The target was the bacterial UPF0235 protein ENO00_09000: MISIKETTDGVVFNIRVLPRSSRCEIAGIQNDALKLKITAPPIEGQANEECIRFLSDALGVKRNRISIIAGRKSKNKSVAVTGLTTKDIESIIPT

The starting binder was this nanobody, numbered sequentially along its chain: QVQLVESGGGSVQAGGSLRLSCAASGVTDSINGMGWFRQAPGKQREFVAAIFSKSGATYYADSVKGRFTITRDNAKNTMYLQMDSLKPEDTAVYYCNAREMLEGGGVQHYWGQGTQVTVSS

Co-folded model of the target and the binder:
């Protein structure tokens, strides 16, 4: 189960990014973080942009509602999403 | 409005393969993903696999990773589940699912009628 923190206007959760994959994939959950395989190389701007684009697609929200609030240079990142609840996230990404 | 019709279920021996299809109609841009769930008799419905609409990214339950493959043909609005190396514990009714993100938040799920898969030893 991923660890989701509710905020005043959304949720915060952690991801672990695996770059240079052959395709985009949710690879499961590790240490309460959502594990994502992405195709971008491990270059900060490219990897972060692909994570935001993937999460925008998966969660069905515009990209400007998604921000990486910690770990922009790390494979372990914290992501904030406005306008969704914990229940919304769990419904989209069931375990 | 969204309608999902599964096909391809049947009976196979353990180690065999089946391919399920889900034909979708009434799909709009607000549908952000499709997937498969299954329910064995006396058990709760459980997640099997999902594919996200724009990225094509996939997500599998641990119990089926490496054996099942979800794909989508956008031109036909049809989703497939290739099931290889089937085991008796894969026996269940398999349901096609679509997820719609609602304006203002919330998620709406749509379900097909289900197709039976039976794996005998």
């Amino acid at each position: 189960m991923i660890s989701i923190k509710e905020t005043t206007d959304g949720v915060v959760f952690n991801i672990r990014v695996l770059p240079r994959s052959s395709r985009c994939e949710i690879a499961g959950i590790q240490n309460d973080a959502l594990k994502l395989k992405i195709t971008a190389p491990p270059i900060e701007g490219q990897a972060n942009e692909e994570c935001i684009r993937f999460l925008s697609d998966a969660l069905g929200v515009k990209r400007n509602r998604i921000s990486i609030i910690a770990g922009r240079k790390s494979k372990n990142k914290s992501v904030a999403v406005t306008g969704l609840t914990t229940k919304d996230i769990e419904s989209i990404i069931p375990t | 409005q969204v309608q999902l019709v599964e096909s391809g279920g049947g009976s196979v021996q353990a180690g065999g393969s089946l391919r399920l299809s889900c034909a979708a109609s009434g799909v709009t841009d607000s549908i952000n993903g499709m997937g498969w769930f299954r329910q064995a008799p006396g058990k709760q419905r459980e997640f099997v696999a999902a594919i996200f609409s724009k990225s094509g990214a996939t997500y599998y339950a641990d119990s089926v990773k490496g054996r099942f493959t979800i794909t989508r043909d956008n031109a036909k609005n049809t989703m497939y589940l290739q099931m290889d190396s089937l085991k008796p514990e894969d026996t269940a009714v398999y349901y096609c699912n679509a997820r719609e993100m609602l304006e203002g938040g919330g998620v709406q799920h749509y379900w097909g009628q289900g197709t039976q898969v039976t794996v005998s030893s």

Every structure and outcome here is a computed prediction, and none was measured in a lab.

## Candidate 1: S55T

Binder S55, in CDR2, lay against target D57 and hydrogen-bonded to it through both backbone and side chain. With the starting design as the baseline, S55T sharply lowered predicted affinity. No reliable pose emerged, so contacts could not explain the loss. Threonine keeps the hydroxyl, but its extra methyl may have lacked room in these surroundings.

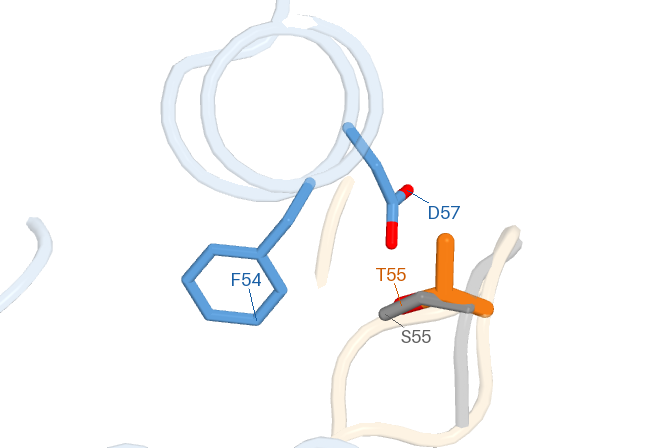
S55T laid onto the earlier pose, with the old side chain gray, the new one orange, and target F54 and D57 blue. Throughout, dashed lines are the polar contacts of just the one model drawn; the text goes by what most predictions agree on, which may be fewer bonds.

## Candidate 2: K54R+M101L+G105L

Binder K54 touched target D57 and made a backbone hydrogen bond to it. In CDR3, M101 rested on target L59, G60 and I92, while G105 had no consistent partner. With K54R+M101L+G105L, computed affinity fell far below that of the current lead, still the starting design. The pose was uncertain. Branched leucine may have fitted less well than flexible methionine, but no single mutation could be blamed.

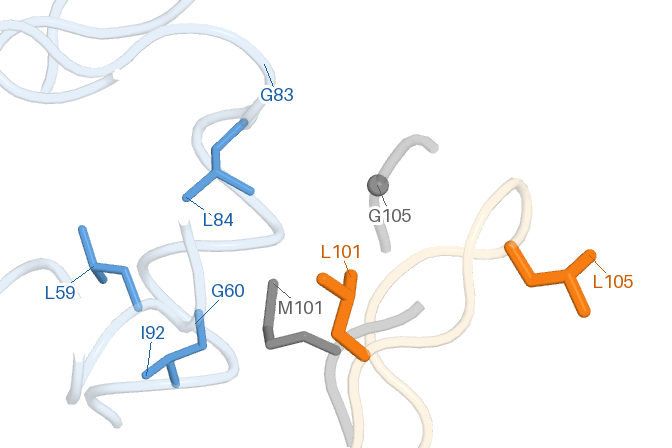
M101L and G105L laid onto the earlier pose, with target L59, G60, G83, L84 and I92.

## Candidate 3: E103P

Binder E103, in CDR3, made no lasting contact with the target. With E103P, recognition was expected to deteriorate severely, and no dependable complex formed in the model. Proline restricts the backbone, so it may have distorted a loop whose other residues did touch the target.

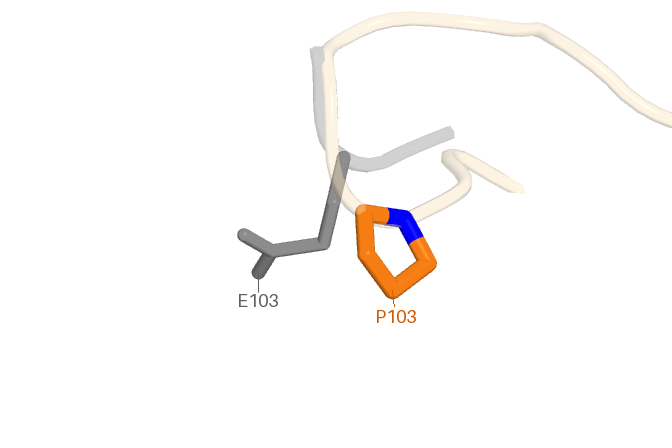
E103P laid onto the earlier pose, with no target residue close enough to draw.

## Candidate 4: S55N

This mutation put an amide in place of the binder hydroxyl that bonded to target D57. S55N was predicted to be highly detrimental to binding. The binder could not be placed reliably. Asparagine can donate hydrogen bonds, but its longer reach may not have suited the nearby aspartate.

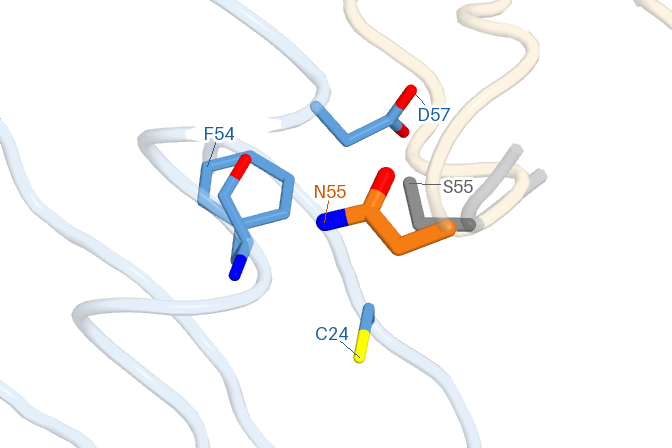
S55N laid onto the earlier pose, with target C24, F54 and D57.

## Candidate 5: F52D

Binder F52, in CDR2, covered target I26, F54 and A58. Against the current lead, F52D greatly lowered modelled affinity and left no convincing pose. A likely reason is that burying a carboxylate on a nonpolar patch strips away its water without supplying new partners.

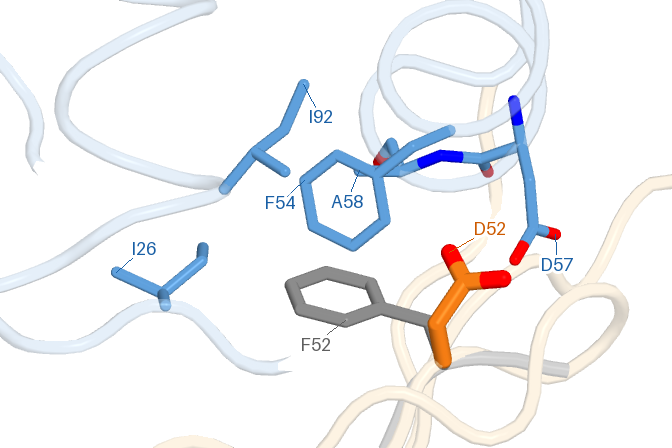
F52D laid onto the earlier pose, with target I26, F54, D57, A58 and I92.

## Candidate 6: K54Y

Binder K54 leaned on target D57 and bonded to it through the backbone. For K54Y, predicted affinity decreased steeply, and the complex was unresolved. Losing a positive charge beside the aspartate may have mattered, as may the bulk of the ring.

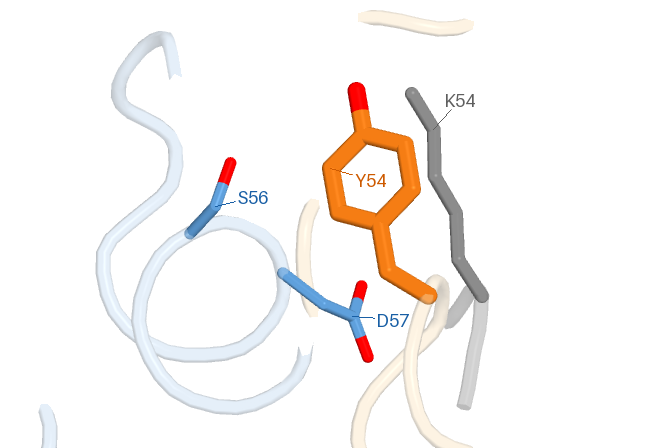
K54Y laid onto the earlier pose, with target S56 and D57.

## Candidate 7: R99M

Binder R99, in CDR3, only grazed target S91 and I92. With R99M, recognition was expected to become much worse. There was no trustworthy pose, and such faint original contacts did not explain the loss. Arginine's charged, hydrogen-bonding tip may have done more than they suggested.

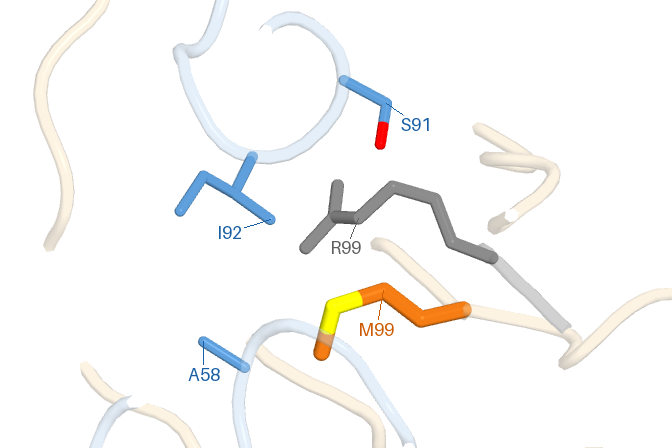
R99M with target A58, S91 and I92.

## Candidate 8: F52L+S53N+Y59W

All three sites lay in CDR2. Binder F52 covered target I26, F54 and A58, and binder S53 brushed target D57. Binder Y59 lay against target I26, I93 and P94, hydrogen-bonding to the P94 backbone. F52L+S53N+Y59W was predicted to benefit binding and became the current lead.

Binder L52 now touched target D57 and A58, N53 had no regular partner, and W59 kept the tyrosine's contacts. Binder N32 and R99 gained hydrogen bonds to the backbones of target D57 and A58, respectively, and framework F47 reached target T95. Binder K54 and S55 lost their backbone bonds to target D57. A smaller leucine and a broader tryptophan may have let the binder settle differently, though this candidate could not separate their effects.

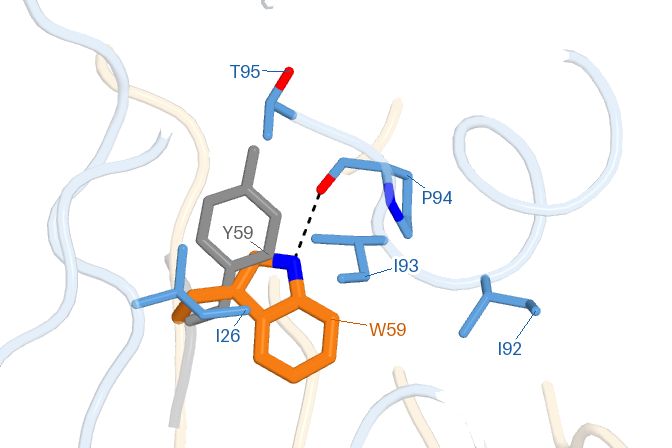
Y59W with target I26, I92, I93, P94 and T95.

## Candidate 9: S55T

In the new lead, binder S55 held target D57 through a side-chain hydrogen bond alone. From that baseline, S55T greatly reduced predicted affinity and gave no reliable pose. The three inherited mutations had apparently not made room for a branched side chain.

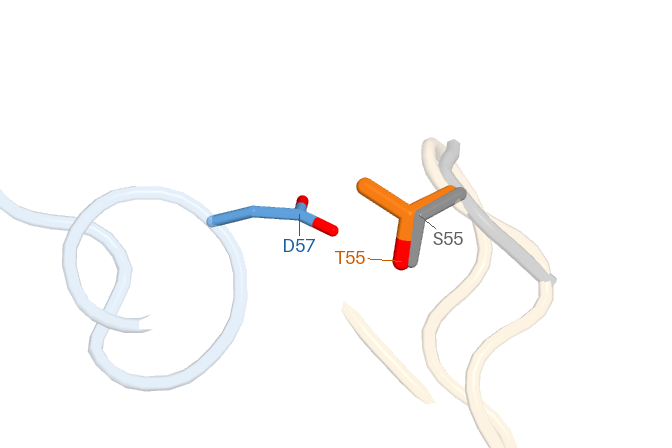
S55T laid onto the earlier pose, with target D57.

## Candidate 10: A57G

Binder A57, in CDR2, rested against target F54. With A57G, computed affinity increased, and this candidate became the current lead.

The glycine only skimmed target C24 and F54, but binder S55 recovered its backbone bond to target D57. In CDR3, V107 gained contact with target S91, and H109 bonded to that residue's backbone. Removing a methyl probably gave CDR2 space or flexibility worth more than the contact it cost.

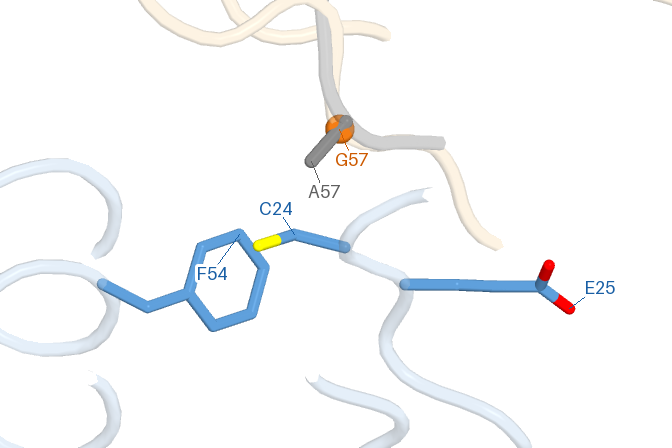
A57G with target C24, E25 and F54.

## Candidate 11: S55G+T58N+G106V

Binder S55 bonded to target D57, binder T58 paired backbone to backbone with target I26, and binder G106 lightly touched target L84 and D88. With S55G+T58N+G106V, recognition was expected to deteriorate badly, and the pose was undetermined. Losing the serine hydroxyl or crowding CDR3 with valine could account for this, but neither was tested alone.

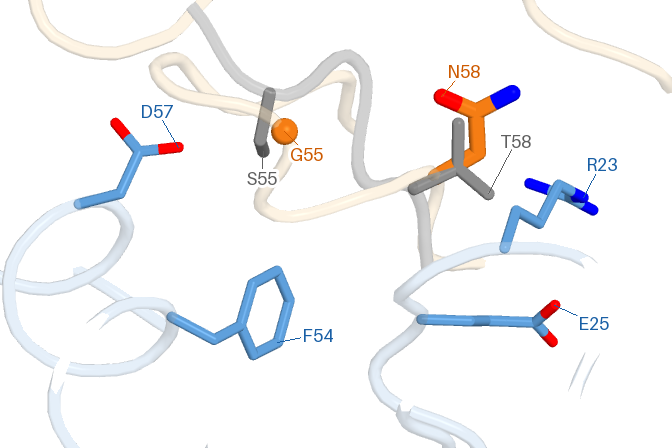
T58N and S55G laid onto the earlier pose, with target R23, E25, F54 and D57.

## Candidate 12: S55Y+G104K+G106S

Binder S55 held target D57, while in CDR3, G104 grazed target G83 and G106 grazed target L84 and D88. S55Y+G104K+G106S was predicted to be strongly detrimental, and no credible complex resulted. Tyrosine may have been too large, or CDR3 may have needed its flexible glycines. The combination left the cause open.

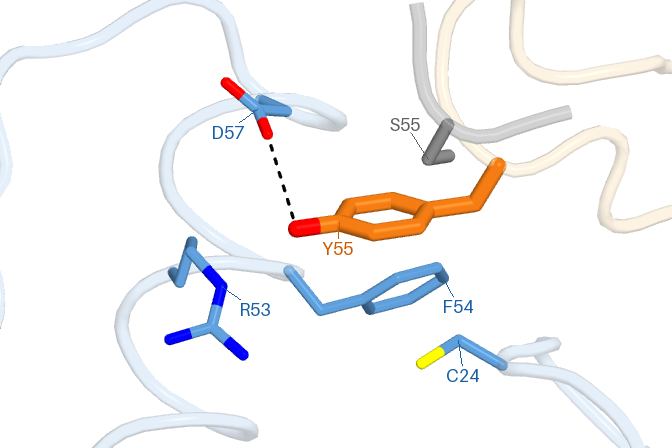
S55Y with target C24, R53, F54 and D57.

## Candidate 13: W59Y

Binder W59 covered target I26, I93 and P94 and bonded to the P94 backbone. Relative to the current lead, restoring tyrosine sharply lowered modelled affinity and left the placement uncertain. This reversal showed that the lead depended on tryptophan, probably because its larger ring system covered the nonpolar patch more fully.

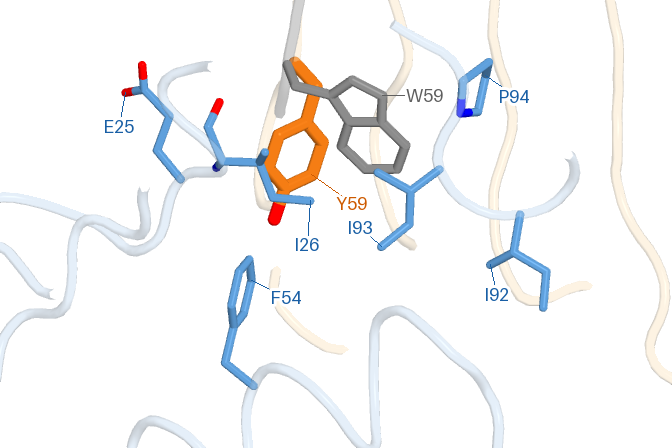
W59Y laid onto the earlier pose, with target E25, I26, F54, I92, I93 and P94.

## Candidate 14: L52F

Binder L52 sat against target F54, D57 and A58. For the reversal L52F, predicted affinity decreased greatly.

Phenylalanine resumed its contacts with target I26, F54 and A58, and binder K54 regained its backbone bond to target D57. However, binder F47 lost target T95 and binder V107 lost target S91. The larger ring may have fitted locally while shifting the rest of the binder out of position.

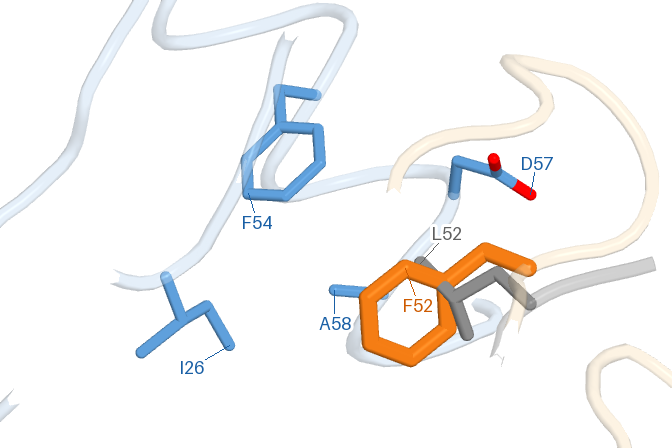
L52F with target I26, F54, D57 and A58.

## Candidate 15: S55T

Binder S55, now in a loop carrying G57, bonded to target D57 through backbone and side chain. With S55T, recognition was expected to improve, and this candidate became the current lead.

Threonine kept both bonds and added close contact with target F54 and D57. Binder K54 recovered its backbone bond to target D57. Binder N32 reached target G60 and bonded to the target A58 backbone, which binder R99 released. Only A57G distinguished this candidate from candidate 9, so removing alanine's methyl near target F54 plausibly made room for threonine's. A mutation rejected in one background can be favored in another.

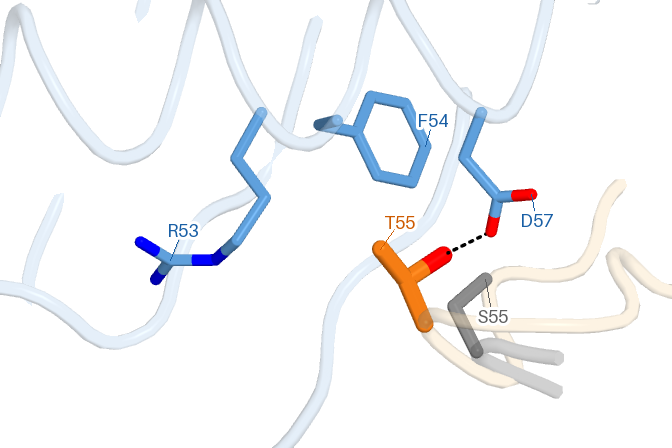
S55T with target R53, F54 and D57.

## Candidate 16: G56N

Binder G56, in CDR2, made glancing contact with target C24 and D57. G56N was predicted to be very harmful to binding.

Asparagine only brushed target C24. Binder R99 regained its bond to the target A58 backbone, but binder F37 and R99 both lost target P94, and binder N32 lost target G60. Glycine may have allowed a loop shape that kept these distant contacts aligned.

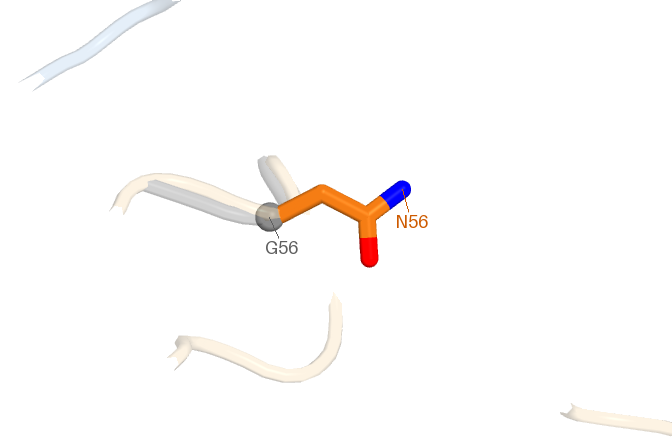
G56N, with no target residue close enough to draw.

## Candidate 17: N53F

Binder N53 scarcely reached target D57. Against the current lead, N53F lowered computed affinity by a wide margin and yielded no dependable pose. The contacts offered no explanation, though a bulky nonpolar ring might have disturbed CDR2 itself.

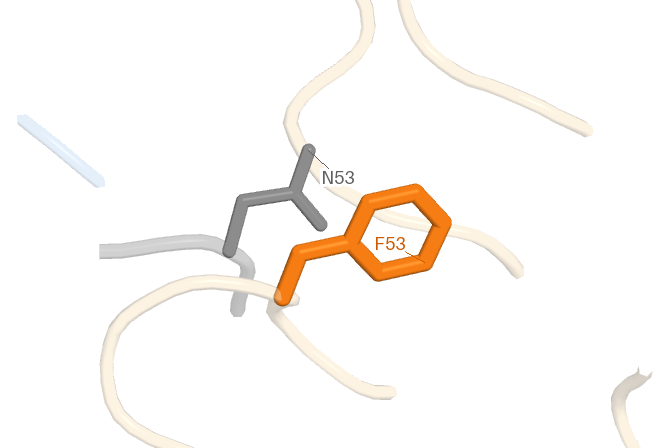
N53F, with no target residue near enough to show.

## Candidate 18: T55I

Binder T55 touched target F54 and D57 and hydrogen-bonded to the latter. For T55I, predicted affinity decreased, though less drastically than in the other losses, and the current lead stayed.

Isoleucine still touched both residues but lost the hydrogen bonds. Binder L52 and K54 also lost, respectively, a contact and a backbone bond with target D57, and binder M101 lost target D88. Branching alone thus seemed insufficient without a hydroxyl for the aspartate.

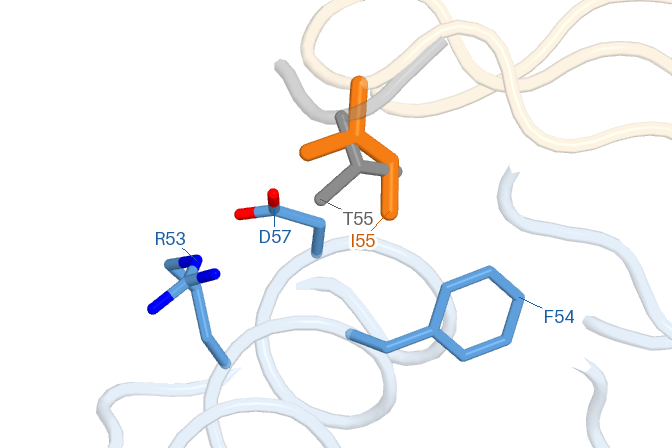
T55I with target R53, F54 and D57.

## The final design

Candidate 15 was the best overall, carrying F52L+S53N+S55T+A57G+Y59W. It had a confidently modelled interface and was predicted to bind far better than the starting design.

Its sequence was: QVQLVESGGGSVQAGGSLRLSCAASGVTDSINGMGWFRQAPGKQREFVAAILNKTGGTWYADSVKGRFTITRDNAKNTMYLQMDSLKPEDTAVYYCNAREMLEGGGVQHYWGQGTQVTVSS

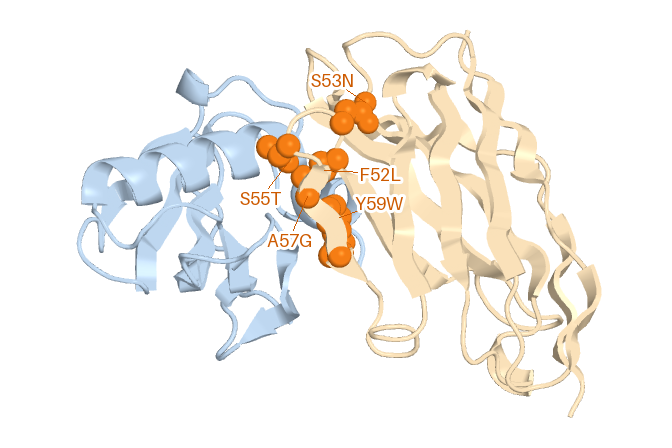
The whole final complex, with the target pale blue, the binder pale orange, and side chains that differ from the start as orange spheres.

## What the predictions favored

The predictions favored a closely fitted CDR2. Binder position 52 suited a medium-sized hydrophobic residue, leucine, against target F54, D57 and A58. Position 59 suited tryptophan, which covered target I26 and I93 and bonded to the P94 backbone. Position 55 needed a small hydroxyl-bearing side chain for target D57, with threonine preferred only once binder position 57 was glycine. The backbone of binder K54 also bonded to target D57, and that of binder T58 paired with target C24 and I26.

Elsewhere, binder N32 bonded to the backbone of target D57 and A58, and the framework aromatics F37 and F47 met target P94. CDR3 covered the target helix bearing D88, S91 and I92, using nonpolar M101 and V107 and hydrogen bonds from R99, H109 and the G106 backbone. Most of these were never varied alone, so their preferences remained less certain.

The predictions disfavored aspartate or a restored phenylalanine at binder position 52, losing the hydroxyl at 55, and returning to tyrosine at 59. They also disfavored N53F, K54Y, G56N, R99M and E103P, several of which altered residues that hardly touched the target. Sparse contact did not make a loop position safe to change.